Mutating a minibinder against a Xanthocytophaga lipocalin-like domain-containing protein

Target sequence: MLIRSLFTVCLLGLVSYVTQAQVSKPVSAQPKITNSNLKLDPKLHVSIAAQSLTGGSRKSWKLTGLTTNGYKRGIDGLCMEDNILILSSDQNANYSEGANVCTKSVSQVNNLKWELSQDNKKLLLSGLPVPTTDNKNAMLGFLLGSEAEITELNDTTLRLKFKATNGYIDGKLDYVTNEVTYTAQ

Starting binder: SEEERKFIYFILYLAAKALRKEAFKEMDKYYEMWASGKIDDDEFFDIIFELPSIISELNKIISELEELLNA

Predicted starting complex, target first:
Amino acid sequence: MLIRSLFTVCLLGLVSYVTQAQVSKPVSAQPKITNSNLKLDPKLHVSIAAQSLTGGSRKSWKLTGLTTNGYKRGIDGLCMEDNILILSSDQNANYSEGANVCTKSVSQVNNLKWELSQDNKKLLLSGLPVPTTDNKNAMLGFLLGSEAEITELNDTTLRLKFKATNGYIDGKLDYVTNEVTYTAQ
Amino acid sequence: SEEERKFIYFILYLAAKALRKEAFKEMDKYYEMWASGKIDDDEFFDIIFELPSIISELNKIISELEELLNA
């Protein structure tokens, strides 16, 4: 059922009538998300967590699970089923959507940087493009967070929980809670 | 008349608030449908990323109607 078409028709009708009665104001500035410049802590490159994340040099993590606001979804057959997060010991990261690229996404994001928080409980990822108001990069902001809690990490499983972007409401980014599961390749 | 115009604005105001309430309900419904595999991924993400902008337009319309009703 195409409820979206009903919302669009009703919204257009309402806008037309109200605009006839009133002058509209310009939209205010959008909030920004700034990336921080992360540095490699020498202690972090020998940590057990960093070793598990990178396999000692470079490690590929395949997206295998997604939970959004408690709604769990299997990845097989979805547009994101071949997404790969690559973490390197030099603190470089790459994200690839493979052959299946979701609507409102990009096929690859290079030049990301990763870092563990001081207590090794969070994975910090810098260089993520900010979603736009017309939803450019929306899928990337849905699947990756600049600050994620590590809820599971061993040599085969990396699970991350973060506030994922979900469009804009009133000029501000809206968020849902996502937990993603990656499996080592 | 002014009285007729304000009555029309009030009806539109109630309709806009009802539509906003329905937009929030539709978000939850679409997440549930997606989790159960009842909706295609492209359709799901297209809708779920568009619903916030619909809510924004409704908020703008509601605010404008409140101003017209209080003028």
């Amino acid at each position: 059922m195409l409820i979206r078409s009903l919302f669009t028709v009703c919204l257009l009708g309402l806008v037309s009538y109200v605009t006839q009665a009133q002058v509209s104001k310009p939209v205010s500035a959008q909030p920004k998300i700034t990336n921080s410049n992360l540095k490699l802590d020498p202690k972090l490159h020998v940590s057990i967590a960093a070793q598990s994340l990178t396999g000692g040099s470079r490690k590929s993590w395949k997206l295998t699970g997604l939970t959004t606001n408690g709604y769990k979804r299997g990845i097989d057959g979805l547009c994101m089923e071949d997404n790969i997060l690559i973490l390197s010991s030099d603190q470089n990261a790459n994200y690839s959507e493979g052959a299946n690229v979701c609507t409102k996404s990009v096929s690859q994001v290079n030049n990301l940087k990763w870092e563990l928080s001081q207590d090794n409980k969070k994975l910090l990822l810098s260089g993520l493009p900010v979603p736009t108001t017309d939803n450019k990069n929306a899928m990337l902001g849905f699947l990756l967070g600049s600050e994620a809690e590590i809820t599971e990490l061993n040599d085969t499983t990396l699970r991350l929980k973060f506030k994922a972007t979900n469009g804009y409401i009133d000029g501000k980014l809206d968020y849902v809670t996502n937990e993603v599961t990656y499996t080592a390749q | 008349s002014e009285e007729e115009r304000k009555f029309i604005y009030f009806i539109l105001y109630l309709a806009a608030k009802a539509l906003r309430k329905e937009a929030f309900k539709e978000m939850d419904k679409y997440y549930e449908m997606w989790a159960s595999g009842k909706i295609d991924d492209d359709e799901f993400f297209d809708i779920i990323f568009e619903l916030p902008s619909i809510i924004s337009e409704l908020n703008k319309i509601i605010s404008e109607l409140e101003e017209l009703l209080n003028a």

Every structure and outcome here is a computer prediction, and none is measured.

1. Does the binder mutation set D42->E + I47->L + E64->R favour or disfavour binding? Result: It is predicted to disfavour binding strongly, and the variant cannot be placed reliably on the target. Of these helix 2 residues, only D42 has a steady partner beforehand, hydrogen bonding to target T103. A longer glutamate might misalign that bond, but the cause is unresolved. The starting design remains the parent sequence, the best so far.

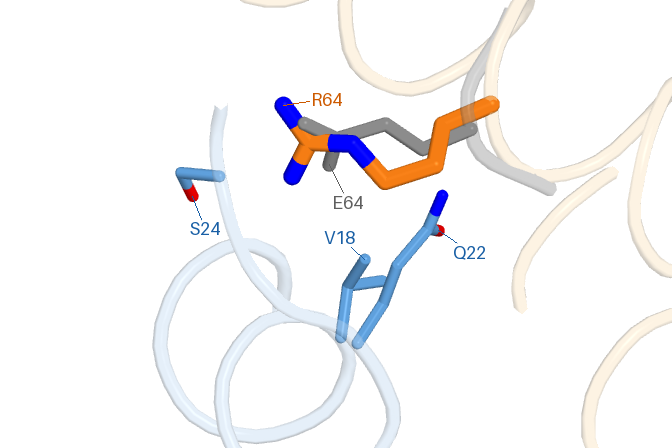
E64->R is overlaid on the parent's pose near target V18, Q22 and S24, with the old side chain gray, the new one orange and target residues blue. Dashes in these pictures mark polar contacts in a single prediction; the text follows the consensus of the predictions, so the two can differ.

2. Would Y9->L + E26->A + Y31->F bind better or worse than the parent sequence? Result: Neither; predicted binding is about the same, so the parent stays. In a shifted pose, binder F31 keeps target T68 and Y71 and adds F142 and V176, while positions 9 and 26 make little or no contact. The tyrosine hydroxyl seems dispensable, but extra contacts need not bring a gain.

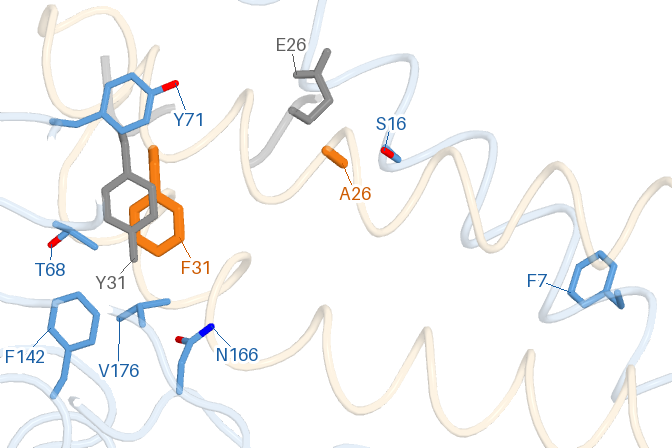
Y31->F and E26->A are shown with target F7, S16, T68, Y71, F142 and V176.

3. Where does E43->Q + I48->M + F49->N + I54->Q leave binding? Result: Far worse in the prediction, with no dependable placement, and the set is dropped. In the parent's helix 2, F49 lies against target K104, A138, M139, F142 and N166, and I54 against target F7. Putting polar amides on these largely greasy surfaces is a plausible cause.

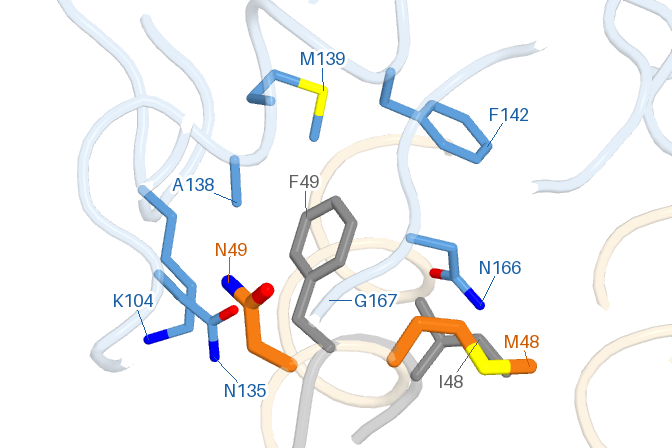
F49->N and I48->M are overlaid on the parent's pose near target K104, M139, F142 and N166.

4. Does E32->K + S56->T + L58->F cost us anything? Result: No, it gains predicted binding and becomes the parent sequence. Binder K32 still rests on target Y71, and T56 preserves hydrogen bonds to the backbone of target Y168 and D170. As the pose shifts, F58 reaches target L14 and Y17, where leucine had no steady partner. The larger ring may help, though its share is not isolated.

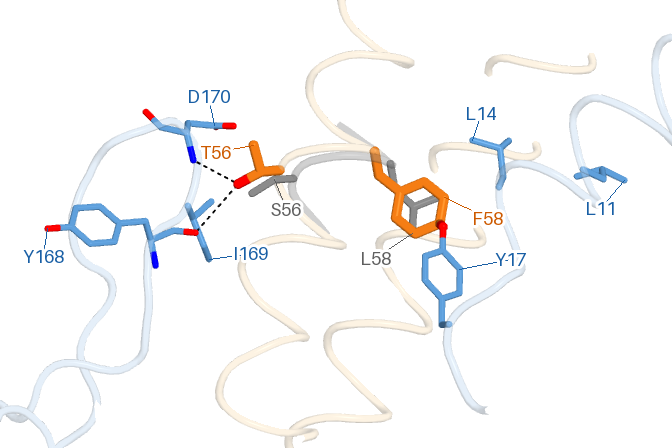
S56->T and L58->F are shown with target L14, Y17, Y168 and D170.

5. Does I8->E favour or disfavour binding? Result: It does neither in the prediction, and the parent stays. This helix 1 position goes from no steady contact to a hydrogen bond with target Y17, while binder D46 gains a salt bridge to target R4. Such polar pairs may only repay the cost of shedding water.

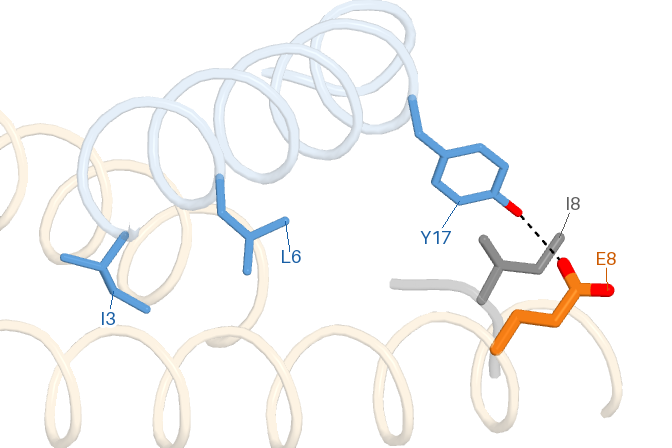
I8->E is shown with target I3, L6 and Y17.

6. Would I11->W + I48->N + P52->I + I54->Y bind better or worse? Result: Far worse, by prediction; no trustworthy complex emerges, and the parent stays. Binder P52 had nestled against target G167 and I169, while the other positions had little or no contact. Replacing proline could alter the local shape of helix 2, though the other mutations may also matter.

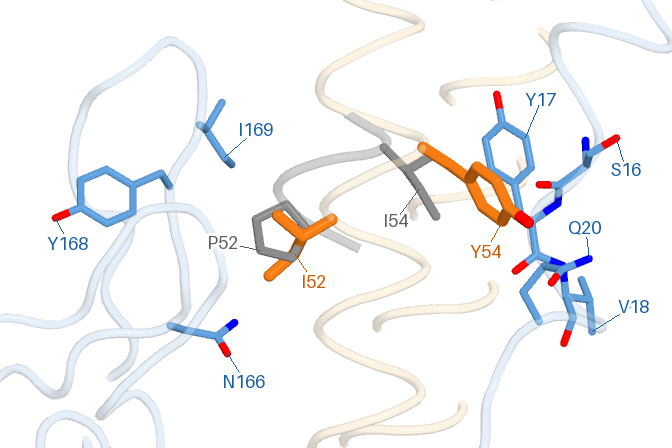
I54->Y and P52->I are overlaid on the parent's pose near target Y17, N166, Y168 and I169.

7. Is the binder better or worse off with D28->Y + W34->F + I48->Y + I55->L? Result: Much worse off in the prediction, with its position on the target uncertain, so the set is dropped. In the parent, D28 hydrogen bonds to target Y71, W34 lies on target L66 and R73, I48 grazes target N166, and I55 meets target I169. With so much altered, no single mutation can be blamed.

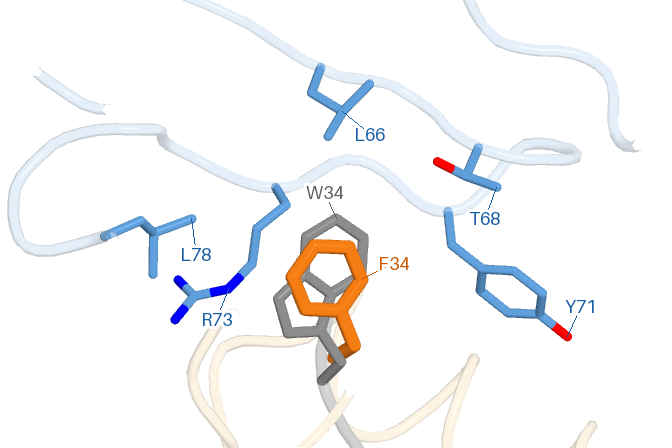
W34->F is overlaid on the parent's pose near target L66, R73 and L78.

8. Does W34->F alone cost us anything? Result: No, predicted binding improves, and this becomes the parent sequence. The smaller helix 1 ring trades target L66 for L78, keeping its side-chain contact and backbone hydrogen bond with target R73. It may sit more comfortably there. The pose shifts, and the gain comes despite binder D42 losing target T103. Step 7's loss therefore probably involves the accompanying mutations.

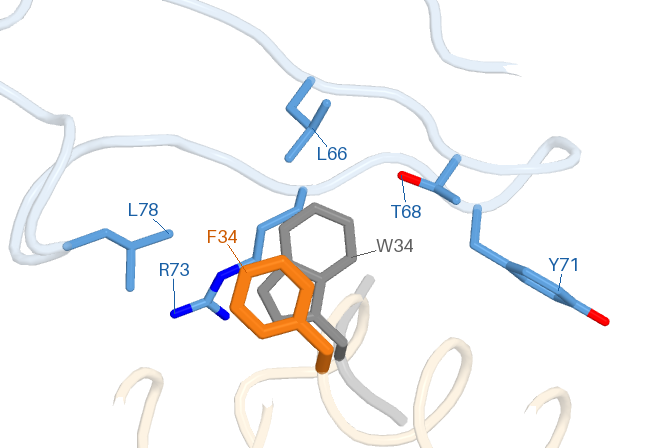
W34->F is shown with target L66, Y71, R73 and L78.

9. Does L12->V + F34->R + I54->V favour or disfavour binding? Result: It is predicted to disfavour binding heavily, leaving no reliable arrangement, and the parent stays. Binder L12 had no steady partner, and I54 touched target L2. The likeliest trouble is R34, which puts a positive charge where a ring lay against positive target R73 and nonpolar L78.

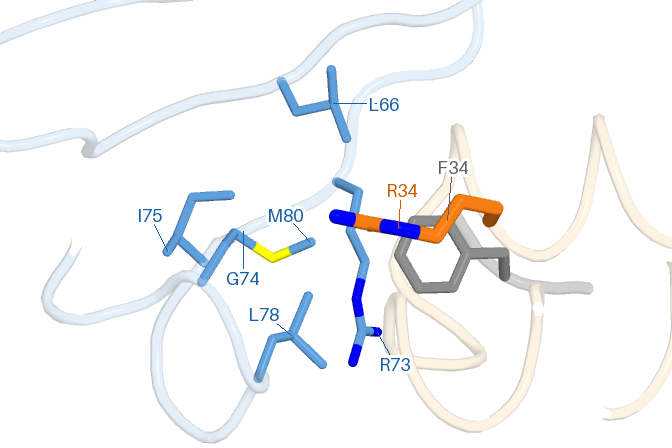
F34->R is overlaid on the parent's pose near target R73, L78 and M80.

10. Would F34->L + A35->Q + F49->I bind better or worse? Result: Far worse in the prediction, with no credible placement, and the set is dropped. It removes the rings facing target R73 and L78 and target M139 and F142, and enlarges the binder residue beside target Y71. Both ring replacements are hydrophobic, which suggests that greasiness alone may not suffice.

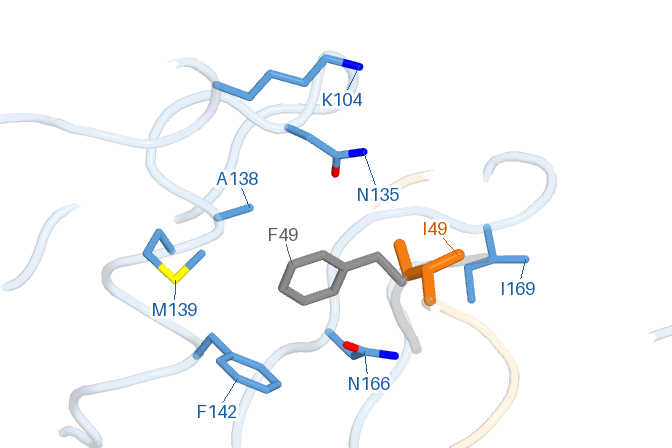
F49->I is shown with target K104, A138, M139 and F142.

11. Where does D28->E + A35->S + S36->D leave binding? Result: Better, as predicted, making this the parent sequence. In helix 1, E28 keeps the hydrogen bond to target Y71, and D36 gives up a faint contact with target R73. S35 stays against target Y71 and adds a hydrogen bond to the backbone of target K72. That small hydroxyl may help anchor the helix, though the pose also shifts and binder F34 and D41 gain contact with target M80.

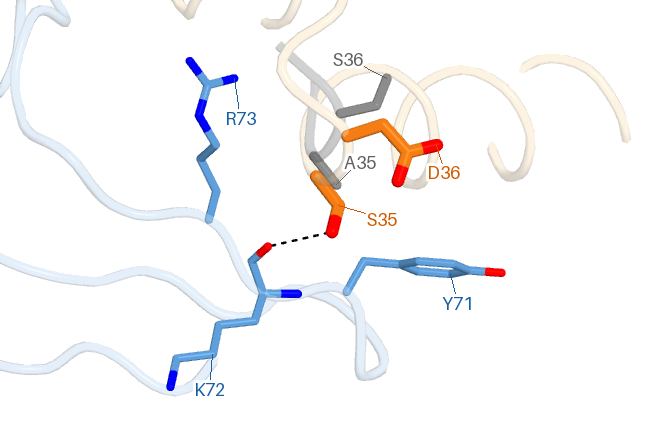
A35->S and S36->D are shown with target Y71, K72 and R73.

12. Does I8->E + M27->K + Y31->I + E64->A cost us anything? Result: No, predicted binding rises, and we carry this forward as the parent sequence. Where methionine only brushed the target, binder K27 forms a salt bridge with target D174 and a hydrogen bond to the Y175 backbone. Binder I31 keeps target T68 and Y71, adds N69, and gives up V176 and N166, while binder E28 switches its hydrogen bond to N69. Positions 8 and 64 release target Y17 and V18. The new charge pair is an appealing explanation, but is not tested alone.

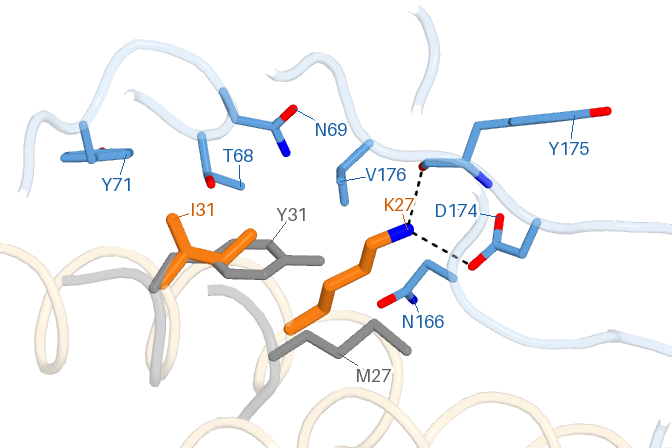
Y31->I and M27->K are shown with target T68, N69, Y71, D174 and Y175.

13. Does E28->M + K32->E + F45->I + S53->I favour or disfavour binding? Result: It disfavours predicted binding, and the parent stays. Binder M28 cannot keep the hydrogen bond to target N69. In helix 2, I45 retains target M139 but exchanges M80 and F142 for T103 and K104, probably a poorer match for a nonpolar residue. Contacts at binder positions 32 and 53 change little, while binder K27 and S35 lose their hydrogen bonds to the target backbone.

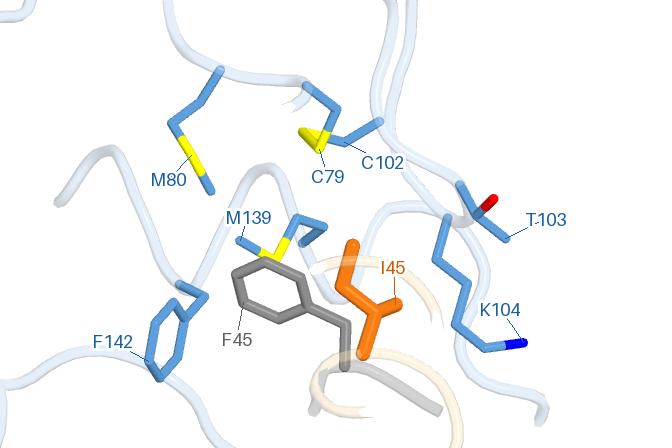
F45->I is shown with target M80, T103, K104, M139 and F142.

14. Would K27->R + F34->Y + D46->E bind better or worse? Result: Worse, according to the prediction, so the set is dropped. Binder R27 keeps the salt bridge to target D174 and touches V176, but loses the Y175 backbone. Binder Y34 holds target R73 but leaves L78, perhaps because its hydroxyl suits leucine poorly. A new salt bridge from binder E46 to target R4 evidently does not compensate.

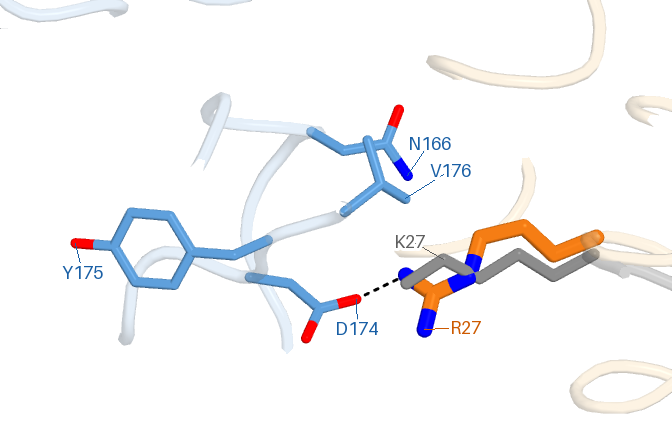
K27->R is shown with target D174, Y175 and V176.

15. Is the binder better or worse off with A15->I + S63->K + L65->F? Result: Neither; predicted binding looks about equal, and the parent stays. Positions 15 and 63 remain without steady partners. F65, late in helix 2, newly meets target Y17 and V18, but this peripheral patch seems to offer little.

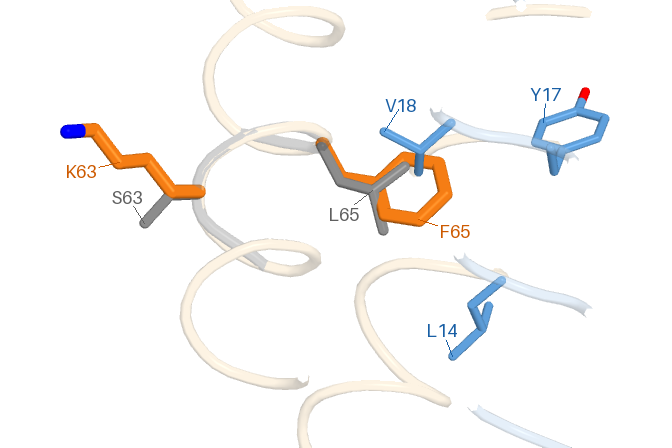
L65->F and S63->K are shown with target L14, Y17 and V18.

16. Does E22->D + I48->Y + P52->L cost us anything? Result: Yes, a great deal of predicted binding is lost, and the parent stays. Binder D22 remains on target F7, Y48 reaches target F142, and L52 leaves target G167 and Y168 for N166. The added bulk may displace the binder: the pose shifts, K27 loses target D174 and Y175, and F49 loses its backbone hydrogen bond to target N135.

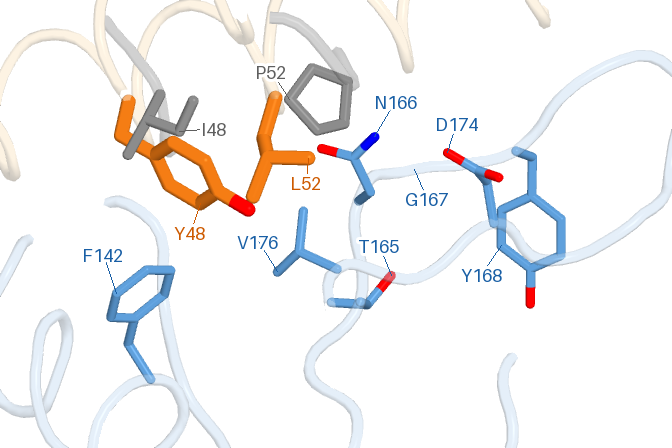
P52->L and I48->Y are shown with target F142, N166, G167 and Y168.

17. Does F45->Y + I48->G + I54->Y favour or disfavour binding? Result: It sharply disfavours predicted binding and is dropped. Binder Y45 keeps target M139 and F142 but loses M80. G48 only grazes the target, and glycine may loosen helix 2. Binder Y54 keeps target F7, adds L11, and hydrogen bonds to T8 and the R4 backbone. Yet the shifted pose sacrifices hydrogen bonds from binder K27, E28 and F49, possibly outweighing those additions.

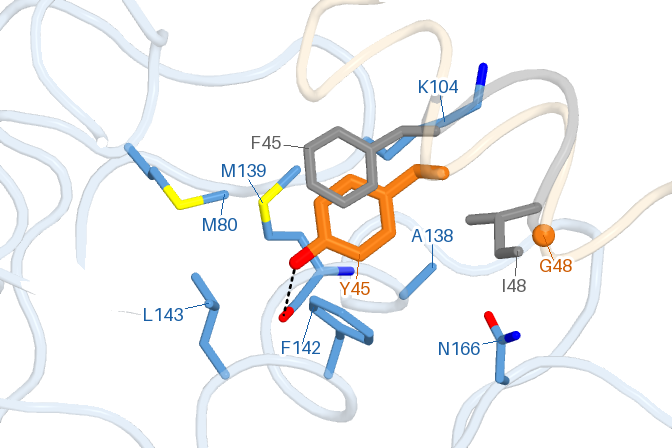
F45->Y and I48->G are shown with target M80, M139, F142 and N166.

18. Would L12->Q + F34->I + I61->M bind better or worse? Result: Far worse in the prediction, and the parent stays. Binder Q12 and M61 lose the nonpolar contacts with target L14 and V15 respectively, while I34 touches target R73 but loses L78 and the backbone hydrogen bond. The pose shifts and binder F58 also leaves target L14, suggesting a weakened hold on separate hydrophobic patches.

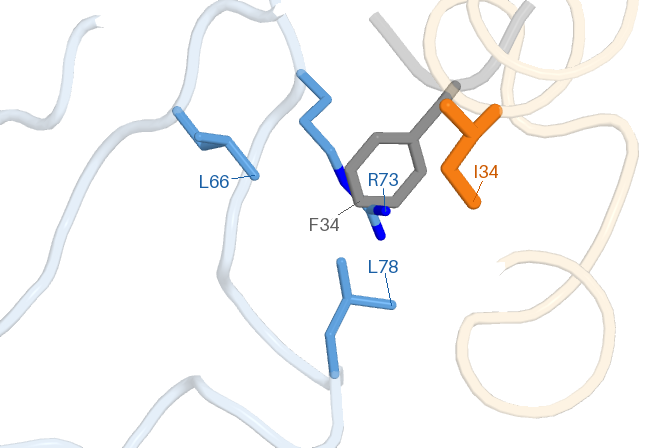
F34->I is shown with target L66, R73 and L78.

The best design comes from step 12, has a confidently modelled interface, and is predicted to bind far better than the start.

Final binder: SEEERKFEYFILYLAAKALRKEAFKEKEKYIKMFSDGKIDDDEFFDIIFELPSIITEFNKIISALEELLNA

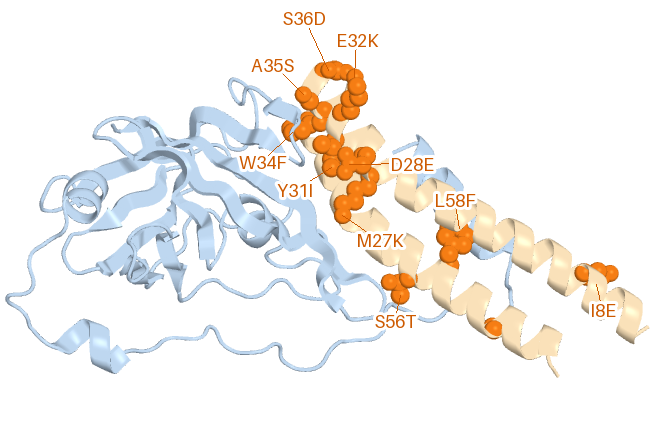
The final complex shows the target in pale blue, the binder in pale orange and side chains differing from the start as orange spheres.

What does this target want? The predictions favour phenylalanine at binder position 34, against target R73 and L78, the only gain traced to a single mutation. They also favour keeping binder F45 and F49 on the surface around target M139 and F142, compact P52 beside target G167 and Y168, and nonpolar L12, I54, F58 and I61 along the target stretch from F7 to V15.

Around these, the favoured design places polar groups precisely: binder K27 at target D174 and Y175, E28 at N69, S35 at the K72 backbone, and T56 at the backbone of Y168 and D170. Binder I31 and K32 lie against target Y71.

The predictions discourage replacing binder F34, F45, F49 or P52, or disturbing I48, although those losses all come from combined mutations. They give little reason to chase peripheral contacts, and favour preserving the central hydrophobic fit together with its hydrogen bonds.